Mutating a minibinder against a peptidase C39-like protein

The target is the peptidase C39-like domain-containing protein from Aerococcus.

Target sequence: MTDWKGLDPKAFNRYRSWKNSSSPGICGSYCCSVLVHYHTLKDTGVDLDKDTLVAGFKEIVDDKRPYRGSFIWDIALALSMFCEKMPYQVKAGLLTEINLPDLIDQGFGPFIVGLQKPLKSSYGNHWIVVYAYRYNQAGQLFYLAYDNQGRSQVEVPASQSLTYCYLAAEEEVTADVYISDAEK

Starting binder sequence: SMAKRVRRDKFKVFKERLQELKERKKGASNAKEIEATLELAFDKMDKALEEETFESFEDVEEVLIEILRLAQ

The two are predicted to dock like this:
Amino acid sequence: MTDWKGLDPKAFNRYRSWKNSSSPGICGSYCCSVLVHYHTLKDTGVDLDKDTLVAGFKEIVDDKRPYRGSFIWDIALALSMFCEKMPYQVKAGLLTEINLPDLIDQGFGPFIVGLQKPLKSSYGNHWIVVYAYRYNQAGQLFYLAYDNQGRSQVEVPASQSLTYCYLAAEEEVTADVYISDAEK
Amino acid sequence: SMAKRVRRDKFKVFKERLQELKERKKGASNAKEIEATLELAFDKMDKALEEETFESFEDVEEVLIEILRLAQ
């Protein structure tokens, strides 16, 4: 706790049972489900059903395209479709290692993060949910994450990441000033 | 379509982040290689928005990874 900055890891313990045991190719659907579940539970108290969420996202993310797997823009599309009538903006970006600490410090999260095999990910190409960060003694950046493989508190080197996606509260845009409801 | 609009919006954000990276790496010894690879990334994104094939999207992701490697 004292080394990690971000959301409380205990809030993610329940997702250990949200395990992608049937198909490694639907890890994005599990991550989308966790994001929507986390925000809905926190903001409304509604405890959405795991199997309903995962089946819904599997249909959007994994089943209805001409290819298996997903890119970050497919994740963003799936979240946008699911959250169409919910008060969230779907935001995505690059350069996860540079940008996530500042976003976490601003109170955003959790984040779907893409780990890449060419960036030496031991998971290979894989989607995780990041909710906290720290620097080790050597100054290297690490994330704390849900891995959809039975663990909710894995430490992952940020250097393995390329892309991220998250839900933010919708903002009302004014002529000269933003009022951000996502900041805490 | 919604899918095409979402991809256009996200690629616009990606281009903005890559331009910021270009400026950050302006003084690097490989700055010209980074710039050339960024131009290739923009071309791949434009082609992917037109073609919408798995291969064109894979090309975008591959060049983004190359940019990250060059910028380390």

All structures and binding changes described here are computed predictions rather than measurements.

Step 1 makes the mutation F57I in the starting design, our first incumbent. The mutant is predicted to bind far less avidly. F57, in the binder's third helix, lies against the target's F71 and W73, and with isoleucine there is no reliably placed complex. A branched aliphatic group may be a poor substitute for a flat ring among aromatic partners. F57 stays.

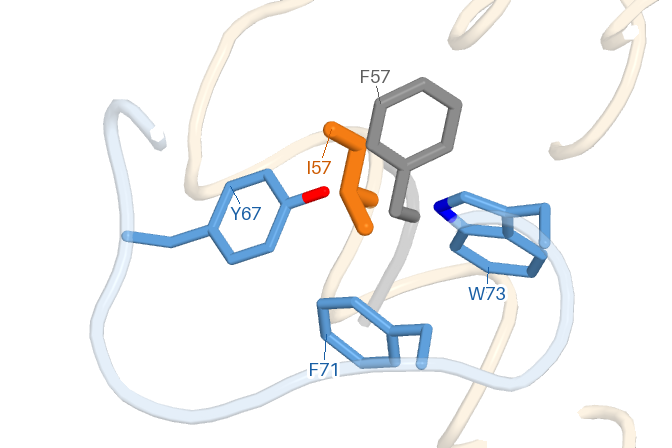
F57I beside target residues Y67, F71 and W73, with the old side chain gray, the new one orange and the target's residues blue. Here and below, any dashes link polar atoms that lie close in one sampled model; the text counts only contacts that most of the models share.

Step 2 is E61K, and the modelled complex is likely tighter than the incumbent's. In the third helix, E61 rests on the target's F71, whereas K61 only grazes its Q116, N125 and L162. The binder's E58 now meets F71 instead. That rearrangement or the charge reversal may help, but the contacts do not settle the cause. The E61K variant becomes the incumbent.

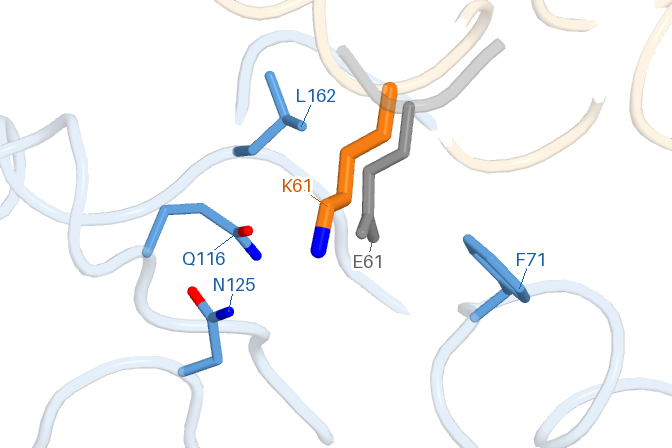
E61K with target residues F71, Q116, N125 and L162.

Step 3, F14Y, is predicted to impair binding severely. From the first helix, F14 nestles among the target's I72, W73, G93 and L94. Tyrosine adds only a hydroxyl, yet no dependable binding mode remains, suggesting that this largely nonpolar site cannot accommodate it. F14 is kept.

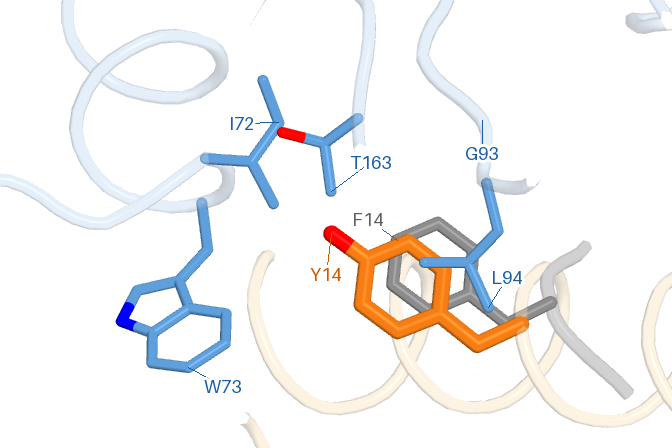
F14Y among target residues I72, W73, G93 and L94.

In step 4, the binder with V6I is expected to bind less avidly than the incumbent. V6, in the first helix, touches both A76 and L77 on a target helix, while isoleucine keeps only L77. Its bulkier branched shape seems to fit less well, and it is set aside.

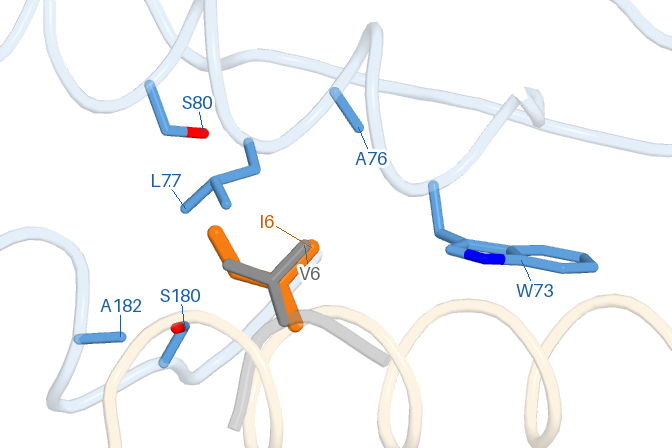
V6I near target residues W73, A76, L77 and S80.

Step 5 introduces F11R, and the predicted complex is much looser. F11 in the first helix leans on the target's W73, and the arginine variant finds no convincing placement. Arginine can stack on tryptophan, but this contact appears to need a large nonpolar face. The incumbent stands.

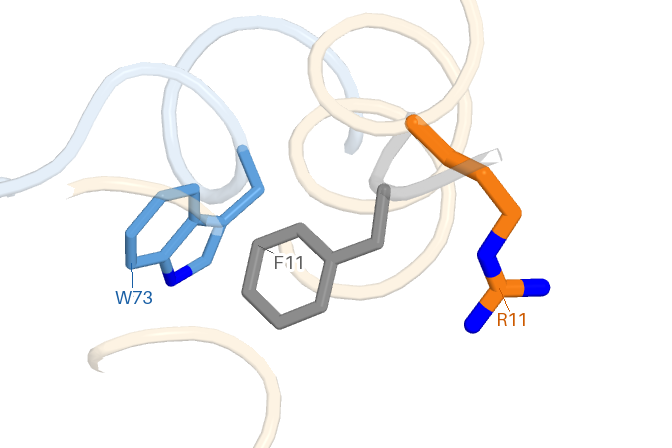
F11R, laid onto the incumbent's pose, beside target residue W73.

Step 6, F57W, is expected to weaken binding greatly. In the incumbent, F57 contacts the target's Y67, F71 and W73; with tryptophan, the binder's position becomes uncertain. Taken with step 1, this suggests that the site selects for size and shape as well as aromatic character. F57 remains.

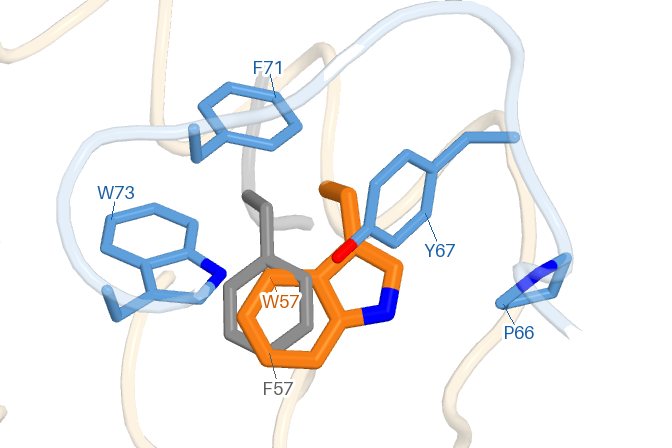
F57W with target residues P66, Y67, F71 and W73.

In step 7, the binder with V6E is predicted to bind about as avidly as the incumbent. Glutamate keeps valine's contacts with the target's A76 and L77, although the binder's L64 loses the target's L162. A flexible side chain may adapt here where isoleucine cannot. With no clear gain, V6 is retained.

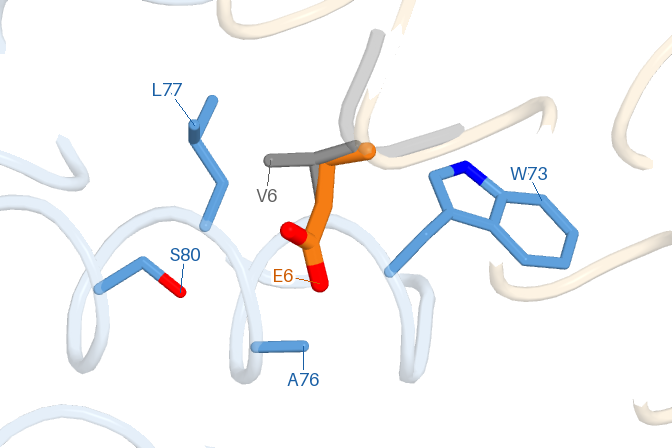
V6E near target residues W73, A76, L77 and S80.

Step 8 is L21M, whose computed complex is far looser than the incumbent's. L21 in the first helix meets L95 in a target loop, and the methionine variant cannot be placed with confidence. Both side chains are hydrophobic, so leucine's compact, branched shape may be what matters. L21 stays.

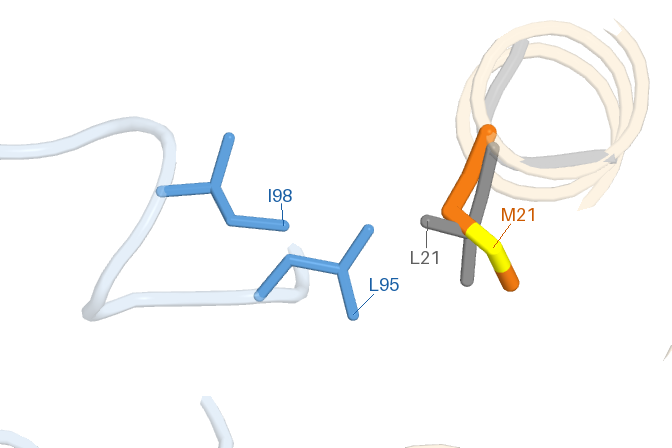
L21M, superimposed on the incumbent's pose, with target residues L95 and I98.

Step 9, I65L, is predicted to impair binding sharply. I65 in the third helix reaches the target's Q116, P118, L119 and L162, but leucine retains only Q116. The binder's R69 also loses its hydrogen bond to the P118 backbone, and its M2 and L64 part from the target's L77 and L162, respectively. Moving a side-chain branch apparently disturbs the seating of the whole binder, so I65 is kept.

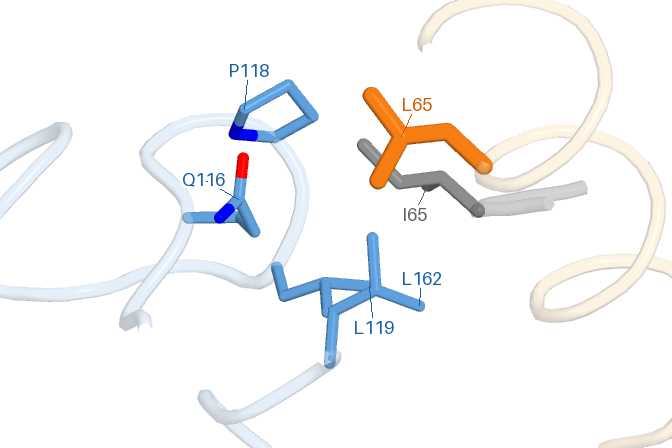
I65L among target residues Q116, P118, L119 and L162.

In step 10, the binder with F11S is expected to bind much less avidly. Serine removes the ring that meets the target's W73, and no well-defined complex emerges. A small polar residue thus fares as poorly as the long charged one, supporting a need for nonpolar surface here. The mutation is dropped.

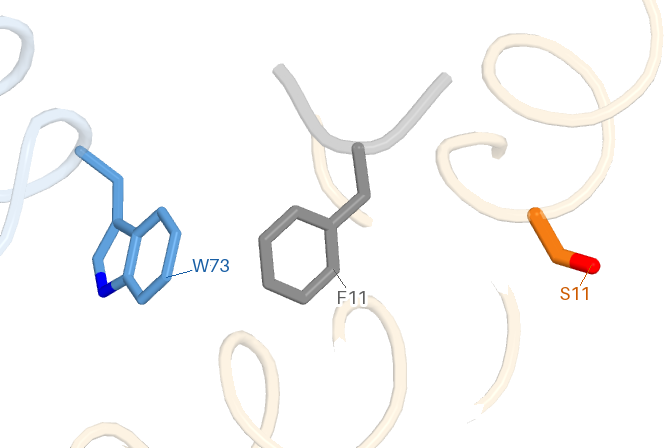
F11S, laid onto the incumbent's pose, next to target residue W73.

Step 11 makes L18K, and the modelled complex is much looser. L18 in the first helix forms a hydrophobic contact with the target's L94, while the lysine variant has no trustworthy placement. The cost of partly burying a charge is a plausible cause. L18 remains.

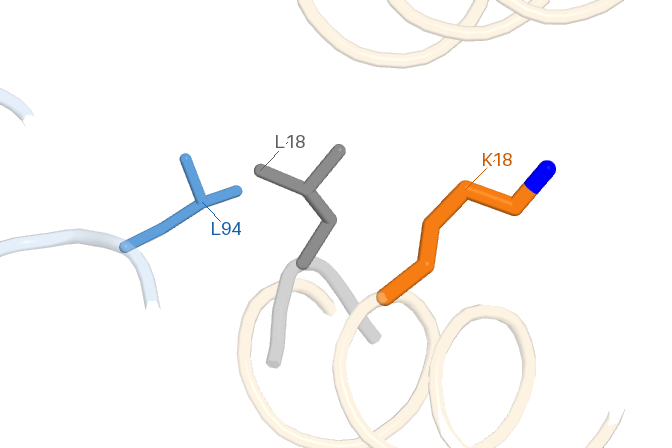
L18K, overlaid on the incumbent's pose, with target residue L94.

Step 12, R7A, is predicted to impair binding heavily. R7 in the first helix lies against the target's W73, and shortening it leaves the binding mode unresolved. Arginine's long chain and flat guanidinium group probably cover ring surface that alanine cannot reach. R7 is retained.

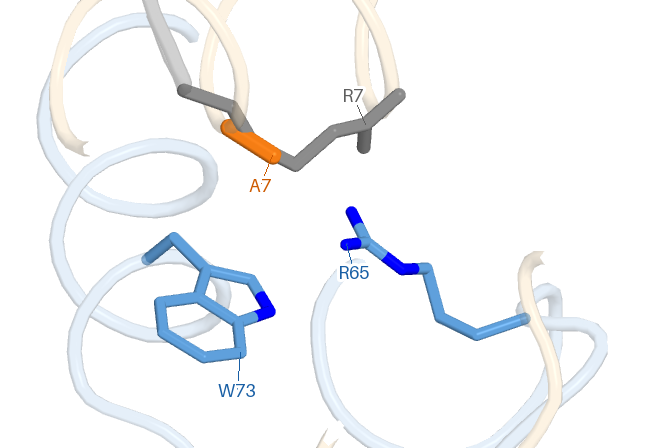
R7A with target residues R65 and W73.

In step 13, the binder with L68G is expected to bind far less avidly. L68 in the third helix contacts the target's L95 and L162; with glycine, no reliable arrangement is found. Glycine removes the hydrophobic side chain and tends to destabilize helices, and either effect could contribute. The incumbent is unchanged.

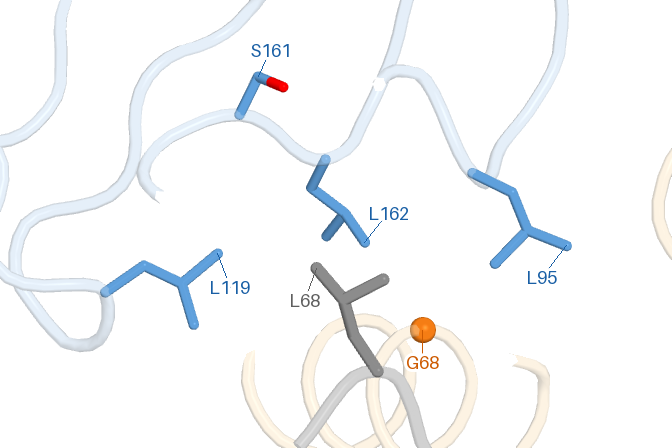
L68G near target residues L95, L119, S161 and L162.

Step 14 is F54E, and the predicted complex is about as tight as the incumbent's. F54 in the third helix rests against the target's Y67 and F71, and glutamate keeps only F71. The ring here seems dispensable, unlike its neighbor at position 57. The mutation offers no advantage and is not carried forward.

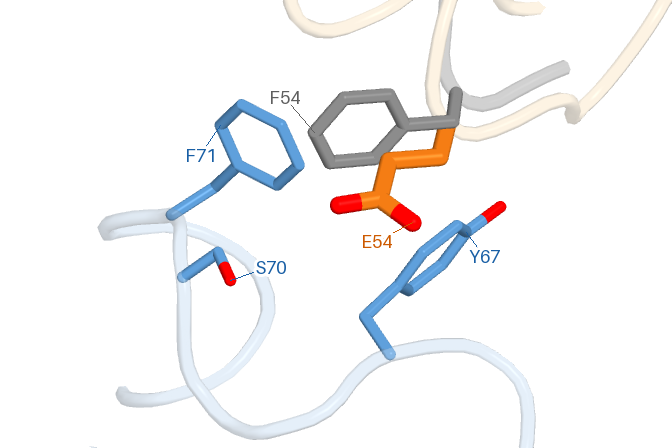
F54E beside target residues Y67, S70 and F71.

Step 15 repeats F57I, now with E61K present, and it is predicted to impair binding severely. Without the ring that meets the target's Y67, F71 and W73, the binder again lacks a dependable placement. K61 evidently does not compensate, and F57 stays.

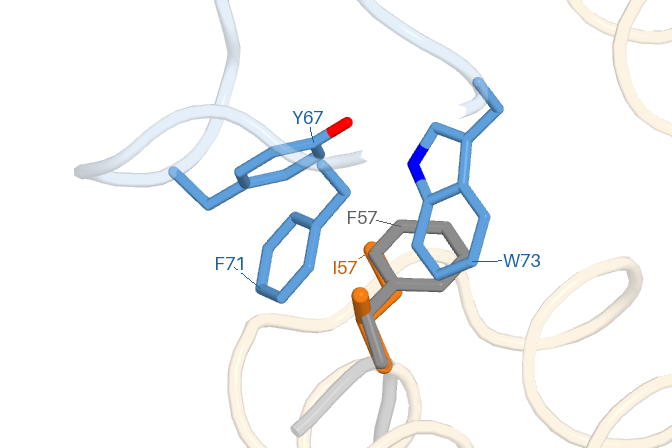
F57I with target residues Y67, F71 and W73.

In step 16, the binder with L68V is expected to bind far more avidly than the incumbent. Valine keeps the target's L162 and exchanges its L95 for L119, while the binder's terminal Q72 gains a hydrogen bond to the backbone of the target's S159. A shorter side chain may let the helix end settle while preserving the hydrophobic contact that glycine cannot supply. E61K+L68V becomes the incumbent.

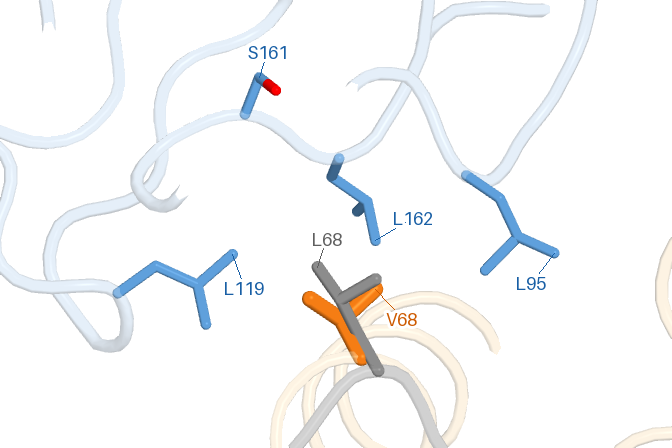
L68V near target residues L95, L119, S161 and L162.

Step 17 introduces R17Q, and the modelled complex is likely tighter. R17 in the first helix only brushes the target's L95 and N99. Glutamine sits against the target's G93 and forms hydrogen bonds with its Y164 and the backbone of its L94. The shorter amide, able both to donate and to accept, appears well matched to these polar groups. R17Q is kept.

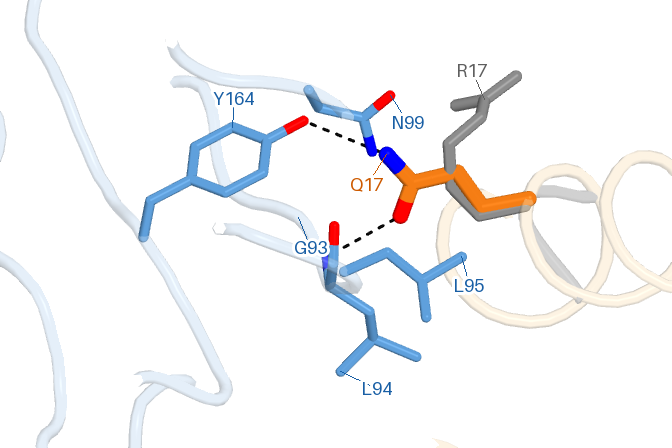
R17Q among target residues G93, L94, L95, N99 and Y164.

The best design overall is R17Q+E61K+L68V, which has a confidently modelled interface and is predicted to bind far more tightly than the start.

Its sequence: SMAKRVRRDKFKVFKEQLQELKERKKGASNAKEIEATLELAFDKMDKALEEETFESFEDVKEVLIEIVRLAQ

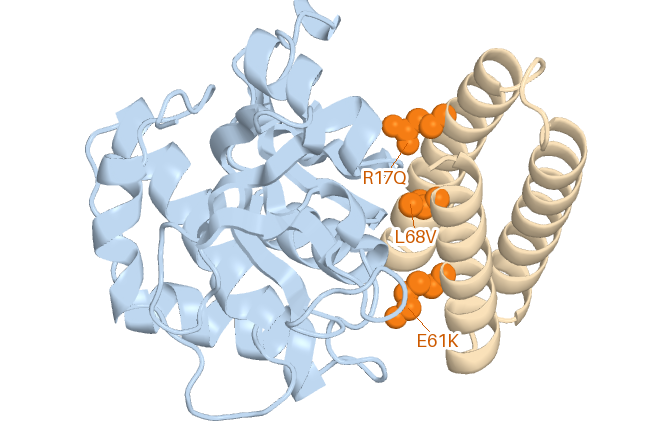
The whole final complex, with the target pale blue, the binder pale orange and the side chains of R17Q+E61K+L68V as orange spheres.

The predictions favor a binder whose first and third helices present a closely fitted, mostly hydrophobic face. Around the target's W73, they favor phenylalanine at binder positions 11, 14 and 57 and a long side chain such as arginine at 7. Along the target's G93 to L95, they favor leucine at binder positions 18 and 21, with glutamine at 17 supplying hydrogen bonds. Against the target's L119 and L162, they favor isoleucine at binder position 65 and the compact valine at 68. Lysine is preferred to glutamate at 61, and in the final model it rests on the target's F71.

Binder positions 6 and 54 each tolerate glutamate, although isoleucine at 6 is disfavored. The changes to avoid, by these predictions, are polar or charged replacements for F11, a charge at L18, and cutting R7 down to alanine or L68 to glycine. Seemingly conservative exchanges deserve equal caution, since F14Y, L21M, F57I, F57W and I65L all carry large predicted losses in binding.